# A nanobody against a helix-turn-helix transcriptional regulator

How can a few flexible loops recognize a helical surface where aliphatic side chains lie beside polar and charged ones? Burying the former is favorable, but burying the latter carries a cost unless the water they lose is replaced by new partners. Such a site, on a helix-turn-helix transcriptional regulator from Pseudomonadota, was the target of this nanobody. All structures and outcomes below came from a structural model and are plausible but untested predictions.

Target sequence: NVMSDKKEQPPKLTFGKHLARLRDIAGLTLRQVEEATGKDVSNAYLSQLENDKIAKPSPNVLHVLAGLYKTSYEDLMDRAGYLSAENARKAATFAVGDLTP

Starting nanobody: QVQLVESGGGLVQAGDSLTLSCAASGRTDSLWNMGWFRQHPGKEREFVASIFLPLGRTYYADSVKGRFTISRDDVKNMVYLQMNSLKPEDTAVYYCAASPKFIRDFGPEEYDYWGQGTQVTVSS

The predicted pose of the binder on its target:
Amino acid sequence: NVMSDKKEQPPKLTFGKHLARLRDIAGLTLRQVEEATGKDVSNAYLSQLENDKIAKPSPNVLHVLAGLYKTSYEDLMDRAGYLSAENARKAATFAVGDLTP
Amino acid sequence: QVQLVESGGGLVQAGDSLTLSCAASGRTDSLWNMGWFRQHPGKEREFVASIFLPLGRTYYADSVKGRFTISRDDVKNMVYLQMNSLKPEDTAVYYCAASPKFIRDFGPEEYDYWGQGTQVTVSS
């Protein structure tokens, strides 16, 4: 149903462009994201991700970016194409555990 | 438009512990970094500790590592400095500081907002 798509309006944003918008709102450069995340998200990987060159973005990266950009991890996972109710619950549970010191 | 108010300073003996608090108000959702500086008599302000608010990463001056801990309460918009094993050389006015931008260098000029300071005096 891509051909008769009514999502033309604002949907416009691919996943990568959505991330780029979030970074712009945060006021961070690609390098600053790399530094702020302790290199958990490299400059190069984020550039490729924002340019839609990564077919399956890492869920761990999305979790870190959600924290950094102060946005919903579940929303990012959904936009990236991972979301089912089961997968979202599992990802949220494990990612929180993985990020504790 | 951020206001910072420190509390918890006082006179203690060497070896004691003390917790400083910093209450932030105003546009606190714009803050990226909060931290503590201290100023010894006749000296420049020096970095003590910082927390990067989005991810909770902490940073410490070498002189306080292992003794001081910075933490936060995002619900109350509070940042704390737990100071253990205090030494007379920790005597200083302690300032809470905040920045609405990502900073890599913990110099005082990187911080836009400052509290009035709270005195900590450690007697031997």

Numbering is sequential along each chain, with no antibody scheme applied. At the start, the binder's CDR1 lay against target A26, L28 and K70, its CDR2 against target A36, T37, V64, G67 and L68, and its CDR3 against target L28, Q32, E35 and A36. Each step mutated the best design so far, called the parent.

Step 1. Engineered into the starting design, D29E/P54G loosened predicted binding. Binder D29 in CDR1 had made a backbone hydrogen bond with target K70, and binder P54 in CDR2 had rested on target L68. The variant could not be placed reliably. Glycine removes both proline's nonpolar ring and its restraint on the loop, but either mutation could have been responsible.

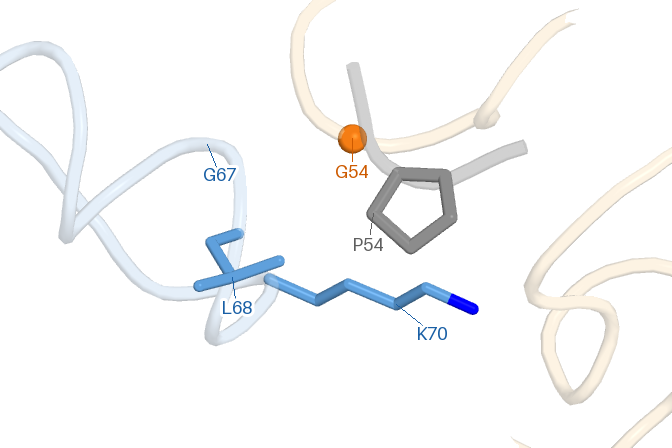
P54G near target G67, L68 and K70, with the old side chain in gray, the new in orange and target residues in blue. In every panel, a dashed line is a polar contact in that particular model; the text counts only contacts that most of the models share.

Step 2. The binder was modified through W32L, and its predicted affinity fell. The CDR1 tryptophan had covered target A26 and L28, whereas leucine gave no dependable binding mode. Hydrophobicity alone seemed insufficient, perhaps because this patch needed the breadth of an indole.

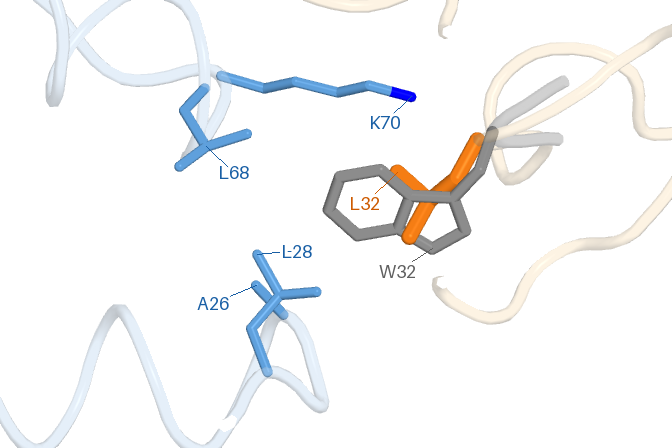
W32L beside target A26, L28, L68 and K70.

Step 3. The R104I variant's computed affinity sank below the parent's. The CDR3 arginine had formed a salt bridge with target E35. Isoleucine has nothing polar to offer a carboxylate, which may be why the model found no convincing complex.

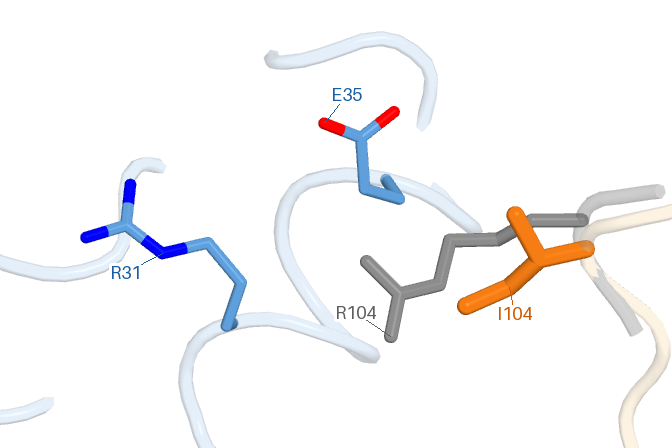
R104I near target R31 and E35.

Step 4. Introduced into the parent, R104S tightened predicted binding. A hydrogen bond from serine to target E35 replaced the salt bridge. A short hydroxyl-bearing side chain may have satisfied the carboxylate without the cost of ordering a long, flexible one. This variant became the parent.

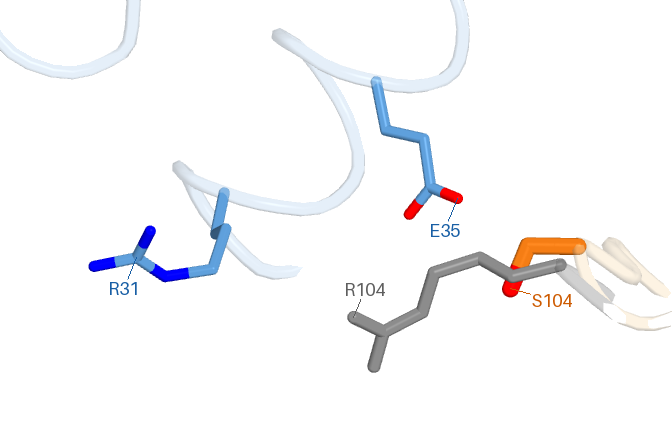
R104S near target R31 and E35.

Step 5. With W32I/R57L, the binder's modelled affinity fell sharply. Binder W32 had touched target L28, and binder R57 in CDR2 had leaned on target T37. The variant's position was uncertain. Loss of the indole fitted step 2, although the arginine's share could not be separated.

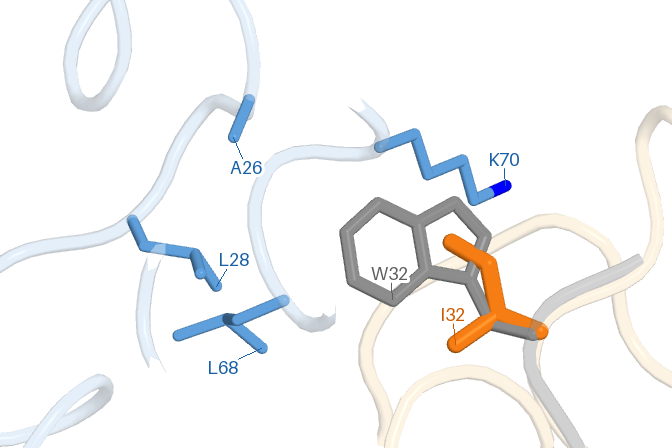
W32I, laid onto the parent's pose, with target A26, L28, L68 and K70.

Step 6. The N33F/F102Y variant's predicted affinity rose far above the parent's. In CDR3, tyrosine kept the phenylalanine's contacts with target L28, Q32, E35 and A36 and added a hydrogen bond to E35. Binder position 33 made no lasting target contact as either residue. The new hydroxyl was the visible explanation, but an indirect effect of F33 remained possible. Both mutations were carried forward.

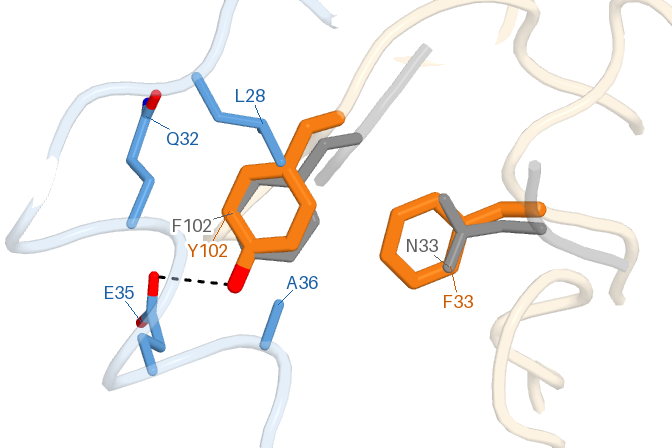
N33F/F102Y, shown with target L28, Q32, E35 and A36.

Step 7. Built into this new parent, S104I greatly weakened predicted binding. Serine's hydrogen bond to target E35 was no longer possible, and no reliable complex emerged. As in step 3, a branched hydrocarbon appeared to be a poor neighbor for the acid.

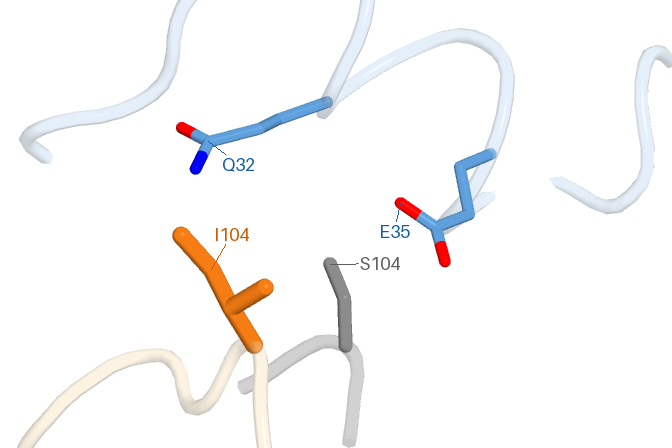
S104I beside target Q32 and E35.

Step 8. Through L31Y/Y102S, the binder lost much of its computed affinity. Binder L31 in CDR1 had only grazed target K70, while binder Y102 had spanned target L28, Q32, E35 and A36 and hydrogen-bonded to E35. The variant found no settled orientation. Serine kept a hydroxyl but lacked the ring that positioned it, a likely cause, though L31Y may have contributed.

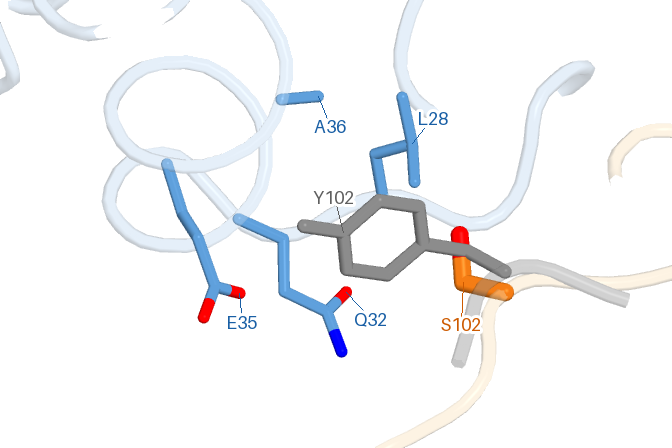
Y102S, overlaid on the parent's pose, with target L28, Q32, E35 and A36.

Step 9. The S104G variant's expected affinity dropped far below the parent's. Glycine scarcely reached target E35, to which serine had been hydrogen-bonded. Smallness alone therefore did not seem to explain serine's advantage, and extra loop flexibility may have compounded the loss.

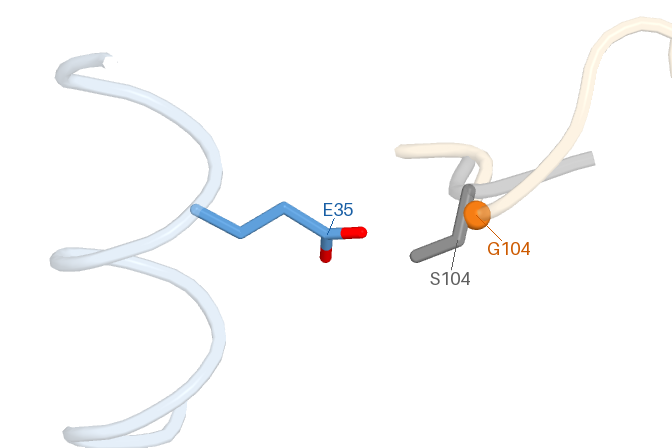
S104G beside target E35.

Step 10. Placed in the parent, Y102L loosened predicted binding severely. Leucine could supply neither tyrosine's flat face against target L28, Q32, E35 and A36 nor its hydrogen bond to E35. The variant could not be docked with confidence, suggesting that aliphatic bulk was no substitute.

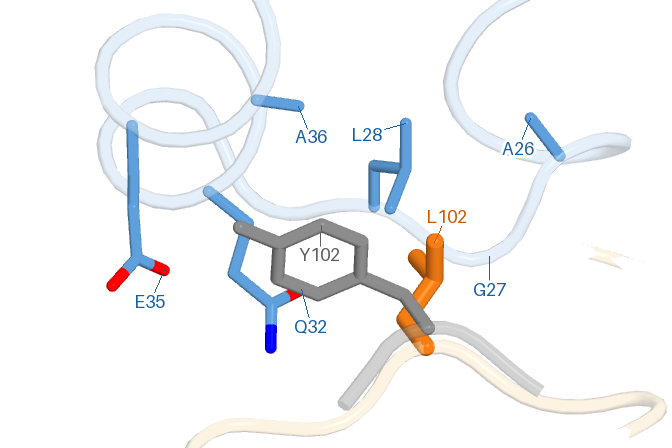
Y102L, laid onto the parent's pose, with target A26, G27, L28, Q32, E35 and A36.

Step 11. The binder was altered by F52L, and its predicted affinity rose. The CDR2 phenylalanine had touched target A36 and L68, and leucine retained only A36. Elsewhere, however, binder W32 gained contact with target L68, binder P54 reached target K70, and binder R57 formed a hydrogen bond to the backbone of target A36. The smaller side chain apparently let its neighbors settle closer. This variant became the parent.

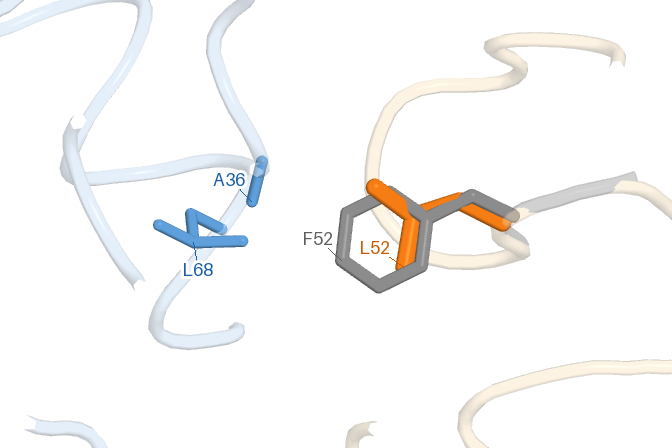
F52L beside target A36 and L68.

Step 12. The W32L/S104R variant's modelled affinity sank far below the parent's. Where tryptophan had covered target A26, L28 and L68, leucine merely brushed L28. Arginine restored the salt bridge to target E35, but binder Y102 lost its hydrogen bond to that residue. Steps 2 and 4 suggested that both mutations were costly.

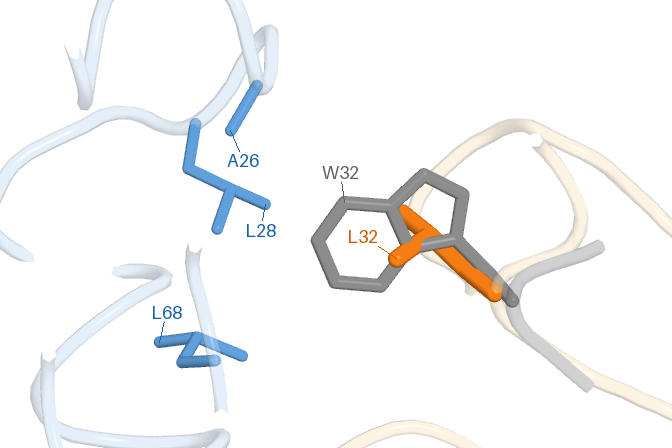
W32L with target A26, L28 and L68.

Step 13. Engineered into the parent, S104Q weakened predicted binding. Glutamine kept a hydrogen bond to target E35 and added packing against target Q32 and E35. Yet binder Y102 no longer packed against E35, and binder R57 traded its hydrogen bond to the target A36 backbone for contact with target G38. The longer side chain seemed to win its contacts at the expense of others.

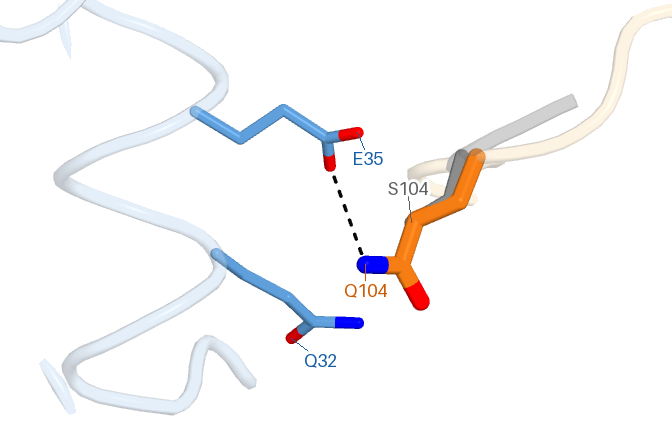
S104Q beside target Q32 and E35.

Step 14. With R57N, the binder's computed affinity fell steeply. Arginine had lain along target T37 and hydrogen-bonded to the backbone of target A36. Asparagine can also donate hydrogen bonds but was probably too short to do so here, and the binding mode became uncertain.

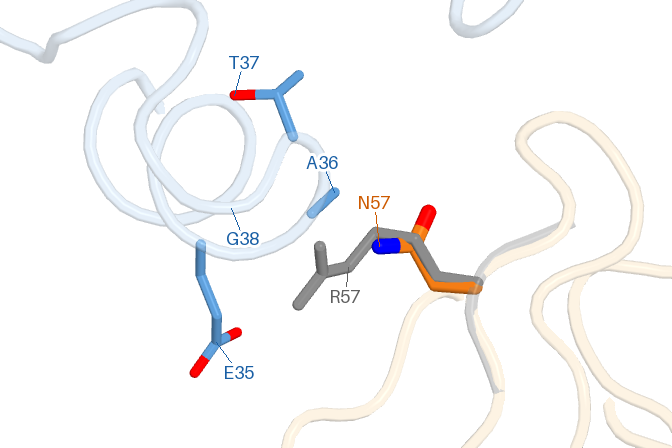
R57N, overlaid on the parent's pose, with target E35, A36, T37 and G38.

Step 15. The L55F variant's predicted affinity dropped far below the parent's. The CDR2 leucine had nestled among target T37, V64, G67 and L68. Phenylalanine yielded no trustworthy complex, possibly because its larger, rigid ring did not fit that space.

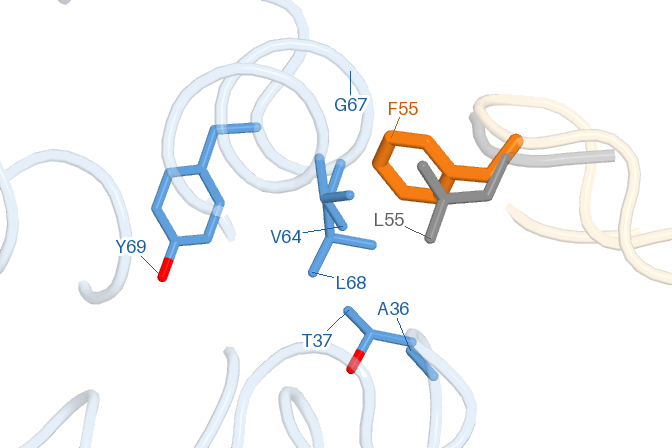
L55F, laid onto the parent's pose, with target A36, T37, V64, G67, L68 and Y69.

Step 16. Introduced into the parent, Y102F loosened predicted binding. The ring still met target L28, Q32, E35 and A36, but the parent's hydrogen bonds to E35 and to the A36 backbone were gone. With F33 still present, this reversal isolated a contribution from the tyrosine hydroxyl.

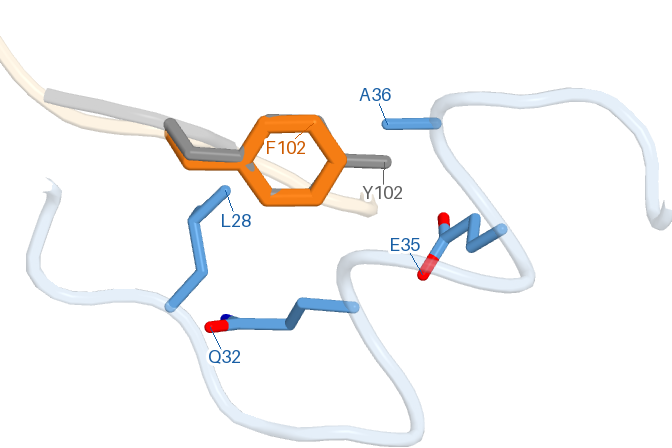
Y102F with target L28, Q32, E35 and A36.

Step 17. The binder was modified through Y102Q, and its expected affinity fell sharply. Glutamine might in principle have replaced tyrosine's hydrogen bonds to target E35 and A36, but no stable placement was found. Since phenylalanine had preserved the packing, the aromatic ring appeared to be the foundation on which those bonds depended.

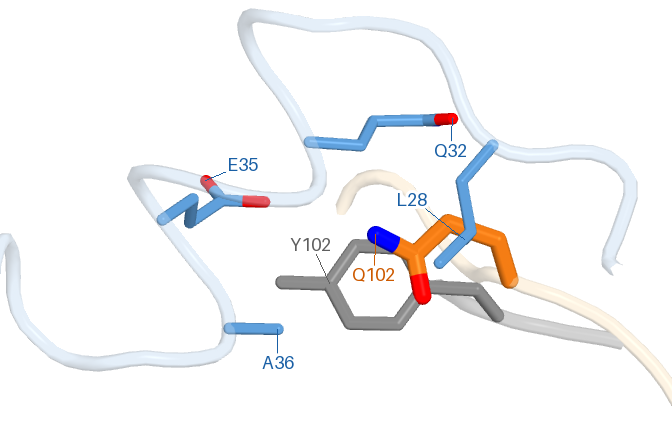
Y102Q, overlaid on the parent's pose, with target L28, Q32, E35 and A36.

The best design overall was that of step 11, carrying N33F/F52L/F102Y/R104S. Its predicted binding was far stronger than that of the starting nanobody, and its interface was modelled with confidence.

Final nanobody: QVQLVESGGGLVQAGDSLTLSCAASGRTDSLWFMGWFRQHPGKEREFVASILLPLGRTYYADSVKGRFTISRDDVKNMVYLQMNSLKPEDTAVYYCAASPKYISDFGPEEYDYWGQGTQVTVSS

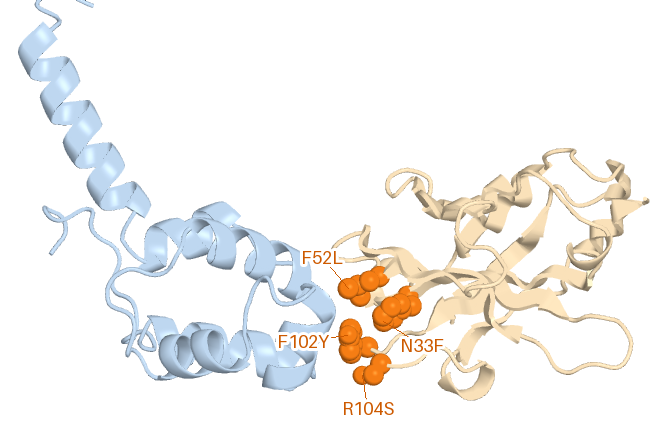
The final complex, with the target in pale blue, the binder in pale orange and the side chains that differ from the start as orange spheres.

For this target, the predictions favored two aromatic anchors on the binder: tryptophan at 32, spread over target A26, L28 and L68, and tyrosine at 102, with its ring against target L28 and Q32 and hydrogen bonds to target E35 and the A36 backbone. Binder position 104 was best served by serine, a short donor to E35. In CDR2, they favored leucine over phenylalanine at both 52 and 55, and a long arginine at 57 to reach the target A36 backbone. Binder D29, L31 and P54 completed the interface around target K70 and L68, although none was tested alone, and the role of binder F33 remained unresolved. The predictions argued against nonaromatic residues at 32 or 102, added bulk at 55, a shortened side chain at 57, and glycine, isoleucine or long polar residues at 104.